# Substitutions in a minibinder against FabG

The target was the bacterial 3-oxoacyl-[acyl-carrier-protein] reductase FabG.

Target sequence: MSDEQFQAMLDIHTVVPFRIIRAAAPYMRDAAKQELAEDKEVFRKIVNVSSTSGMMGNAGQANYSAAKLGVVGLTKTLAKEWGQFKINVNAVAFGFVETRLTAAKEQGEKLEIEGKEIELGIPEQMRQMARMLIPLGRPATPEEAAGVIFFLCSPWSNYVHGQVINCTGGMFGGMYF

Starting binder sequence: MSEREERLREAILELVEDAVEGEGELEEISLVIRFGNGVFAFFDEDGDLESLLVSDDVDEELRRAVEEVFRERR

Computed backbone of the complex, before any changes:
């Protein structure tokens, strides 16, 4: 892994999210200052997406893991600084989420074309591993994953602040960040 | 659930589905910001402008400021 490969991953997964947040900051904070002067409490939301690889480490992913963990520090720091403006800053660390390719294509469509047994593909091996590793017994659906992001963008999460939420089906339960 | 909350939920679901339907993973959504009715999300690609999705409800000055982040990378 070259210095350039390592730096590029940090740039994309950590620095660009920081630059986007910095560009948005005047618009979020100026509106909040006016609202607070009028004794109004209006919440705004920033959700960073981290990874279980960043939280736990993963062999062969030194650059990705470092970059994804970087947003955790950013999340906690910005939450301390921007709570006064009612800007919630949180992160989500997702585990396995089912893709449409793995869910739909190998189960139904292959059985009609061939009358013969077909060896289990890589997606079926991943499903068996997920049943073994995930306490909820399966990967999350895209709708379940979107639900966590939606919750963190909604008024229902106004008192959730500076947190890293594990969305893993219990796979790494008890981990604090 | 209000109509505003339902539109937000649907917008976020579309973002997540786009992330997992291609060859991407959900972790390729690096950031989601909600400001008023608007949402924008950054996908962790090679830092081009197409890595940014911005809803129509986002203030135009904010939209331009965020898009400028991508132009400065080039």
């Amino acid at each position: 892994m070259s210095d350039e490969q390592f730096q590029a991953m940090l740039d994309i997964h950590t620095v660009v999210p920081f630059r986007i947040i910095r560009a948005a900051a005047p618009y979020m904070r100026d509106a909040a200052k006016q609202e607070l002067a009028e004794d109004k409490e209006v919440f705004r939301k920033i959700v960073n997406v981290s990874s279980t690889s960043g939280m736990m480490g993963n062999a062969g992913q030194a650059n990705y893991s470092a970059a994804k963990l970087g947003v955790v520090g950013l999340t906690k720091t910005l939450a301390k600084e921007w709570g006064q403006f009612k800007i919630n800053v949180n992160a989500v660390a997702f585990g396995f989420v089912e893709t449409r390719l793995t869910a739909a294509k190998e189960q139904g469509e292959k059985l009609e074309i061939e009358g013969k047994e077909i060896e289990l593909g890589i997606p079926e091996q991943m499903r068996q591993m997920a049943r073994m590793l995930i306490p909820l017994g399966r990967p999350a659906t895209p709708e379940e994953a979107a639900g966590v992001i939606f919750f963190l963008c909604s008024p229902w999460s106004n008192y959730v602040h500076g947190q890293v939420i594990n969305c893993t089906g219990g796979m790494f339960g008890g981990m604090y960040f | 659930m209000s109509e505003r909350e339902e539109r937000l939920r649907e917008a976020i679901l579309e973002l997540v589905e786009d992330a997992v339907e291609g060859e991407g993973e959900l972790e390729e959504i690096s950031l989601v910001i909600r400001f008023g009715n608007g949402v924008f999300a950054f996908f962790d690609e090679d830092g081009d402008l197409e890595s940014l999705l911005v809803s129509d409800d986002v203030d135009e000055e904010l939209r331009r400021a965020v898009e400028e982040v991508f132009r400065e990378r080039r």

All structures and binding effects described here were inferred by computation rather than measured.

## L8Y, L26A, E45L and A65E

The first design changed the binder's L to Y at position 8, L to A at 26, E to L at 45 and A to E at 65. L8 had contacted target F150, L26 target F94 and V97, and A65 target Y27, while E45 grazed target I12. The set was predicted to be roughly affinity-neutral, so the starting binder remained the running best. A26 lost its contacts and Y8 only brushed F150, but L45 met target I12 and H13, perhaps compensating.

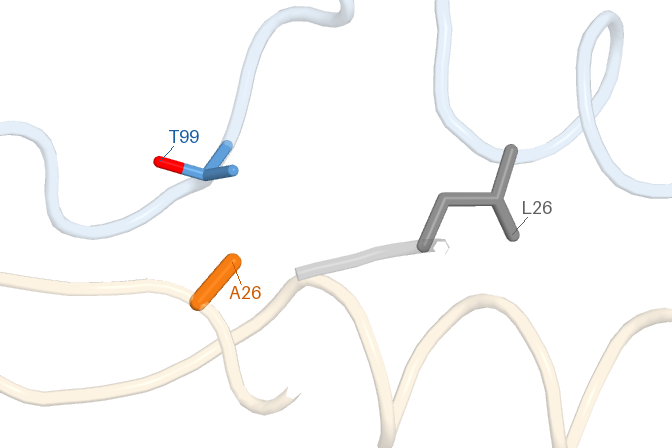
L26A near target T99, with the old binder overlaid on the new pose (old side chain gray, new orange, target blue). Here and below, any dashes link polar atoms that lie close in one sampled model; a bond that most other predictions lack is treated as absent in the text.

## V32A, F40H, F42Y and L62A

This design changed V to A at position 32, F to H at 40, F to Y at 42 and L to A at 62. V32 had contacted target V47 and I149, F42 target V16, P17 and I20, and L62 target A24 and Y27; F40 had no stable partner. Modelling showed looser binding, and the set was dropped. The pose shifted, A32 kept only its backbone bond to V47, H40 grazed target C153, and Y42 and A62 disengaged. Lost hydrophobic packing was the likely cost.

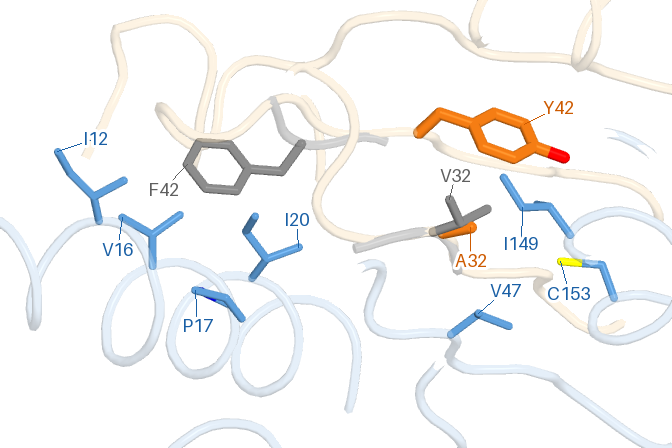
V32A and F42Y with target I12, V16, P17, I20, V47, I149 and C153.

## E5M and V32T

Next came E to M at position 5, which had brushed target F150 and P155, and V to T at 32, beside target V47 and I149. Introducing them lowered predicted binding, and neither was kept. The variant could not be placed reliably, so no contacts explained the result.

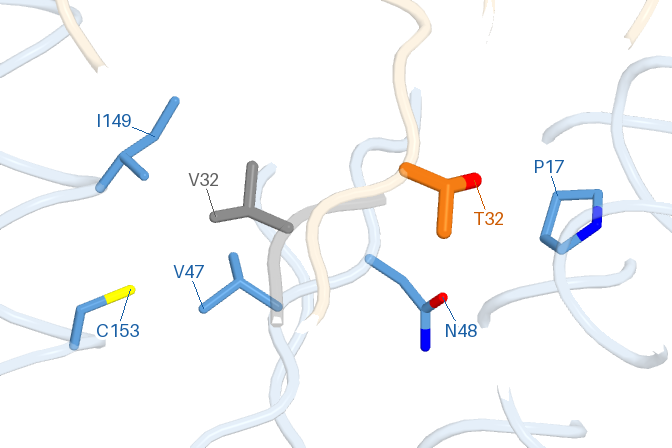
V32T overlaid on the earlier pose, near target V47, I149 and C153.

## E17R and E27D

The substitutions were E to R at position 17 and E to D at 27. E17 had grazed target R100 and P142, while E27 touched target S51 and hydrogen-bonded through its backbone to K68. Once they were introduced, the modelled interaction strengthened, and this design became the running best. R17 formed a salt bridge with target E143, whereas D27 made no lasting contact, suggesting that the new charge pair helped.

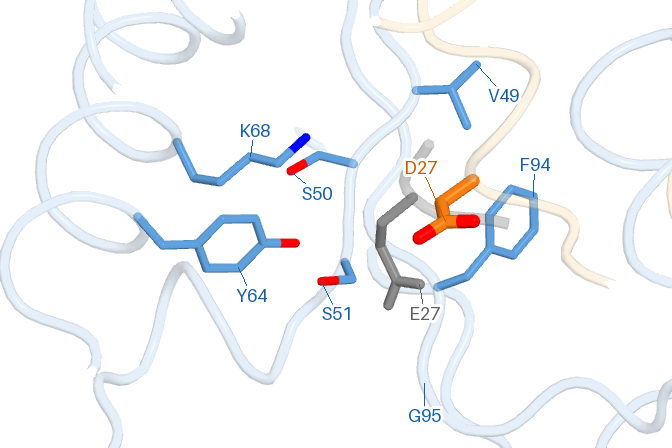
E27D with target S51, Y64, K68 and F94.

## G22E and V69A

This design changed G to E at position 22, whose backbone had bonded to target R100, and V to A at 69, which had rested on target Y27. All told, it was predicted to bind more weakly and was discarded. E22 lost the hydrogen bond, and A69 touched target R19 instead. The loop may have needed glycine's flexibility, or alanine may have been too short to reach Y27.

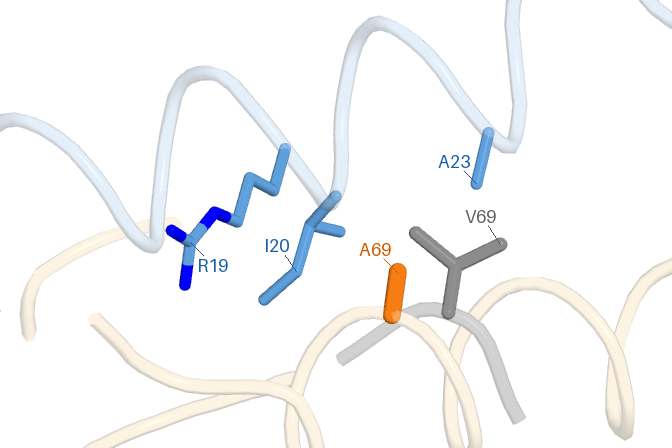
V69A with target R19, I20 and A23, the old binder overlaid on the new pose.

## L8D and R9S

L to D at position 8 and R to S at 9 replaced two residues lying against target F150. The variant was expected to fall short of the running best and was set aside. S9 still touched F150, but D8 did not, and the pose shifted, separating binder I12 from target A146 and I149. A carboxylate probably suited this nonpolar patch poorly.

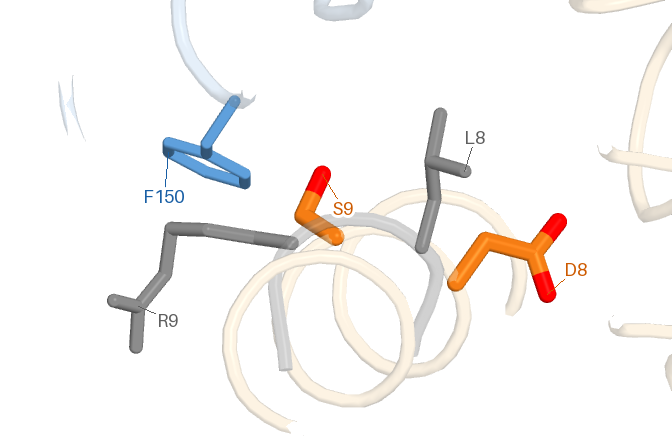
L8D and R9S with target F150, the old binder overlaid on the new pose.

## V20W and L31Y

This design changed V to W at position 20, which had contacted target T99 and P142, and L to Y at 31, which had contacted target I20, I21 and N48. The pair was computed to be strongly affinity-reducing and was dropped. W20 reached target V97 and T99 but left P142, while Y31 exchanged I21 for target P17. One or both aromatic rings may have been too bulky.

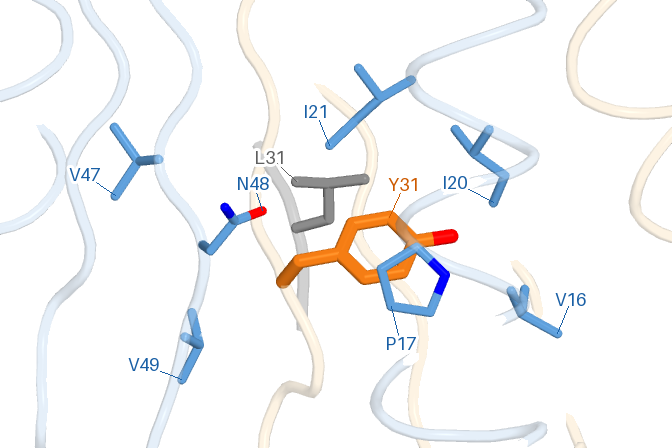
L31Y with target P17, I20, I21 and N48.

## A19S, E28K, V58P and V66I

The substitutions were A to S at position 19, E to K at 28, V to P at 58 and V to I at 66, all sites without stable target contacts. Modelling showed tighter binding, making this the running best. Of the new residues, only I66 engaged the target, at Y27. Its extra carbon plausibly added packing, although the others could have helped by shaping loops.

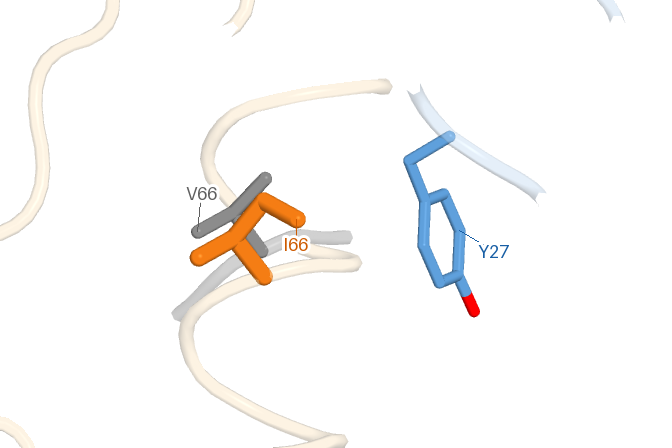
V66I with target Y27.

## S30P and L31D

This design changed S to P at position 30, whose backbone had paired with target V49, and L to D at 31, which had touched target I20 and I21. Introducing them sharply lowered predicted binding, and both were rejected. No reliable pose emerged. Proline, lacking an amide hydrogen, may have disrupted strand pairing, and aspartate would have put charge against hydrophobic residues.

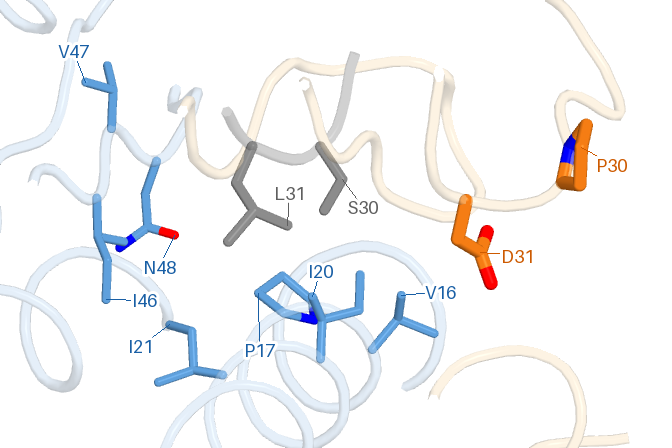
S30P and L31D overlaid on the earlier pose, near target I20, I21, V47 and N48.

## L8Q, V16I, L62I and F70Y

Next came L to Q at position 8, V to I at 16, L to I at 62 and F to Y at 70. L8 had contacted target F150, V16 target P142 and A146, L62 target Y27, and F70 target I20, A23 and A24. The modelled interaction weakened greatly, and the running best stood. I16 added target I149, but Q8 only skimmed F150, and I62 and Y70 disengaged. These losses probably outweighed the gain.

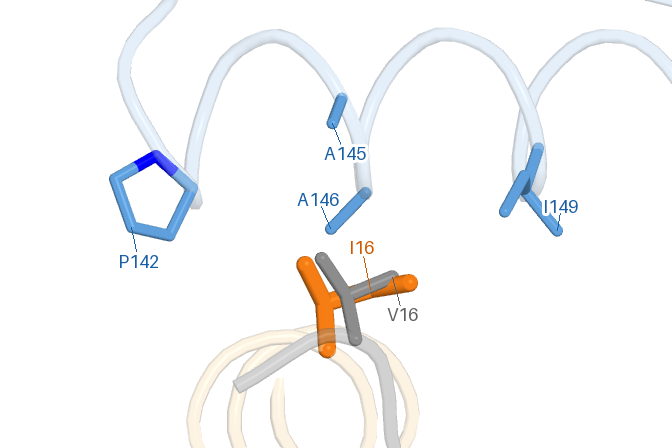
V16I with target P142, A145, A146 and I149.

## V32A and F35Y

This design changed V to A at position 32, which had contacted target V47 and C153, and F to Y at 35, which had contacted target A24, Y27, M28 and R44. Overall, it was predicted to bind far more weakly and was discarded. A32 lost C153, Y35 lost A24 and the backbone bond to R44, and binder I66 and V69 left Y27. A smaller side chain or an added hydroxyl may have disturbed neighboring packing.

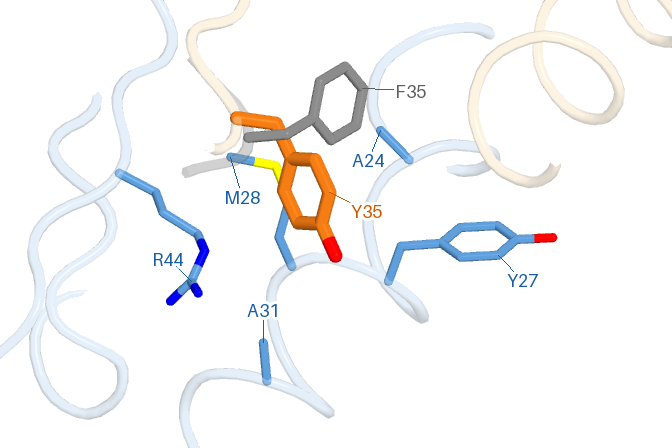
F35Y with target A24, Y27, M28, A31 and R44.

## L8H and I66N

The substitutions were L to H at position 8, which had touched target F150, and I to N at 66, which had touched target Y27. The variant was expected to trail the running best and was not kept. Neither new residue held a contact, suggesting that these more polar groups packed poorly against the rings.

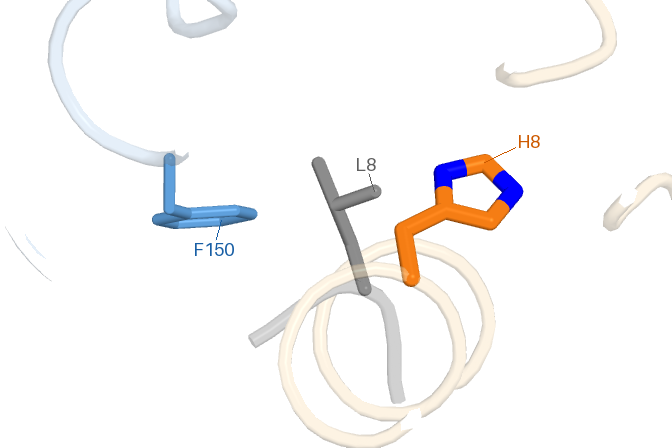
L8H with target F150.

## I12V and E45V

This design changed I to V at position 12, which had nestled against target A146, I149 and F150, and E to V at 45, which had grazed target I12 and V16. The pair was predicted to be strongly affinity-reducing and was dropped. V12 no longer reached F150, and V45 had no stable partner. The shorter side chain at 12 may have mattered, but these small changes did not fully explain the large loss.

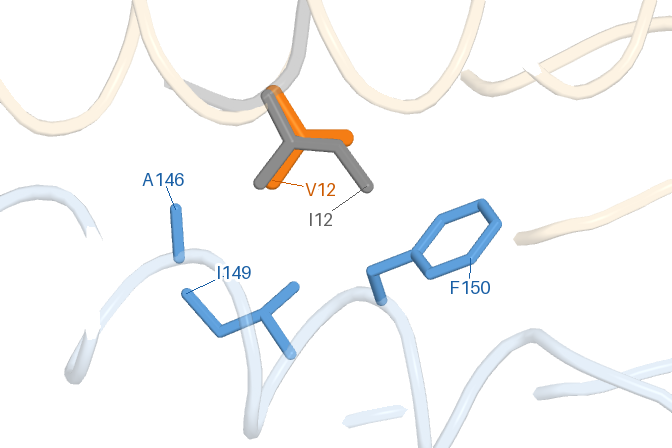
I12V with target A146, I149 and F150.

## I33L and E72R

The substitutions were I to L at position 33, which had contacted target M28 and I46, and E to R at 72, which had no stable partner. Modelling showed tighter binding, and this became the running best. L33 kept only I46, and R72 stayed unengaged. Elsewhere, binder E25 gained target Y64 and binder I29 gained target I149, but contacts with target V97 and T99 were lost, leaving no clear explanation.

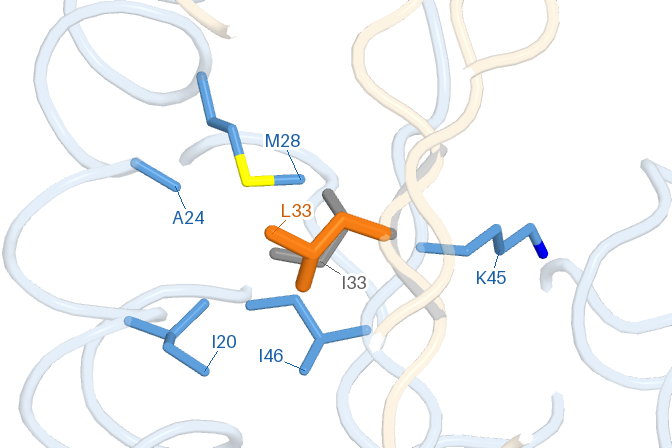
I33L with target I20, A24, M28, K45 and I46.

## L26M and F70R

This design changed L to M at position 26, which had contacted target F94 and V97, and F to R at 70, which had covered target I20, A23 and A24. Introducing them greatly lowered predicted binding, and neither was kept. M26 retained both partners while R70 lost its own, making position 70 the likelier cause.

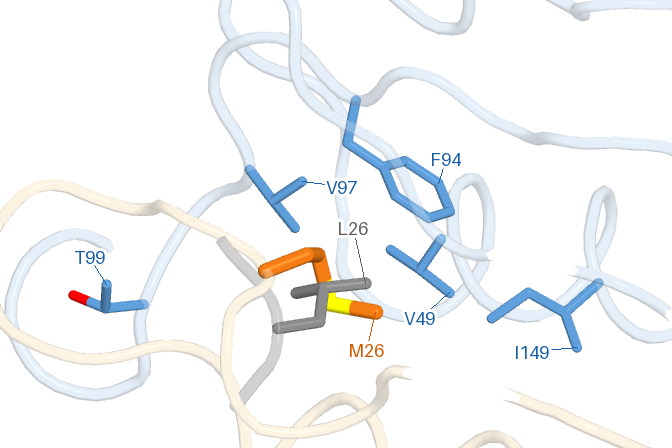
L26M with target V49, F94, V97, T99 and I149.

## The combined substitutions

The best design carried E17R, A19S, E27D, E28K, I33L, V58P, V66I and E72R. It had a confidently modelled interface and was predicted to bind far better than the starting binder.

Final sequence: MSEREERLREAILELVRDSVEGEGELDKISLVLRFGNGVFAFFDEDGDLESLLVSDDPDEELRRAIEEVFRRRR

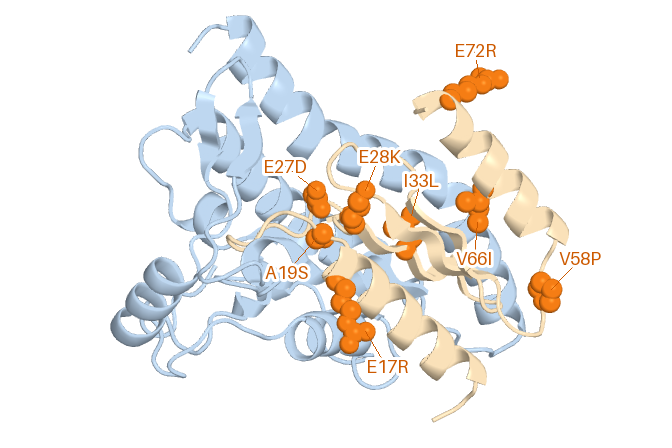
The final complex, with the target pale blue, the binder pale orange and substituted side chains as orange spheres.

## What the predictions favored

Because substitutions were always combined, preferences at single positions remained inferences. The predictions favored a binder strand whose S30, V32 and R34 backbones paired with target V49, V47 and K45. Its nonpolar side chains included L31 against target I20 and I21, V32 against C153, L33 against I46, and F35 against A24, Y27 and M28.

On the binder's first helix, they favored aliphatic L8, I12, L13 and V16 over target P142, A146, I149 and F150, with a positive R17 beside target E143. On the second, they favored hydrophobic residues at 62, 66 and 69 around target Y27, and F70 over target I20, A23 and A24.

They disfavored designs with proline at 30, charge or extra bulk at 31, smaller side chains at 12, 32 or 69, polar residues at 8, 32, 66 or 70, or tyrosine in place of an interface phenylalanine.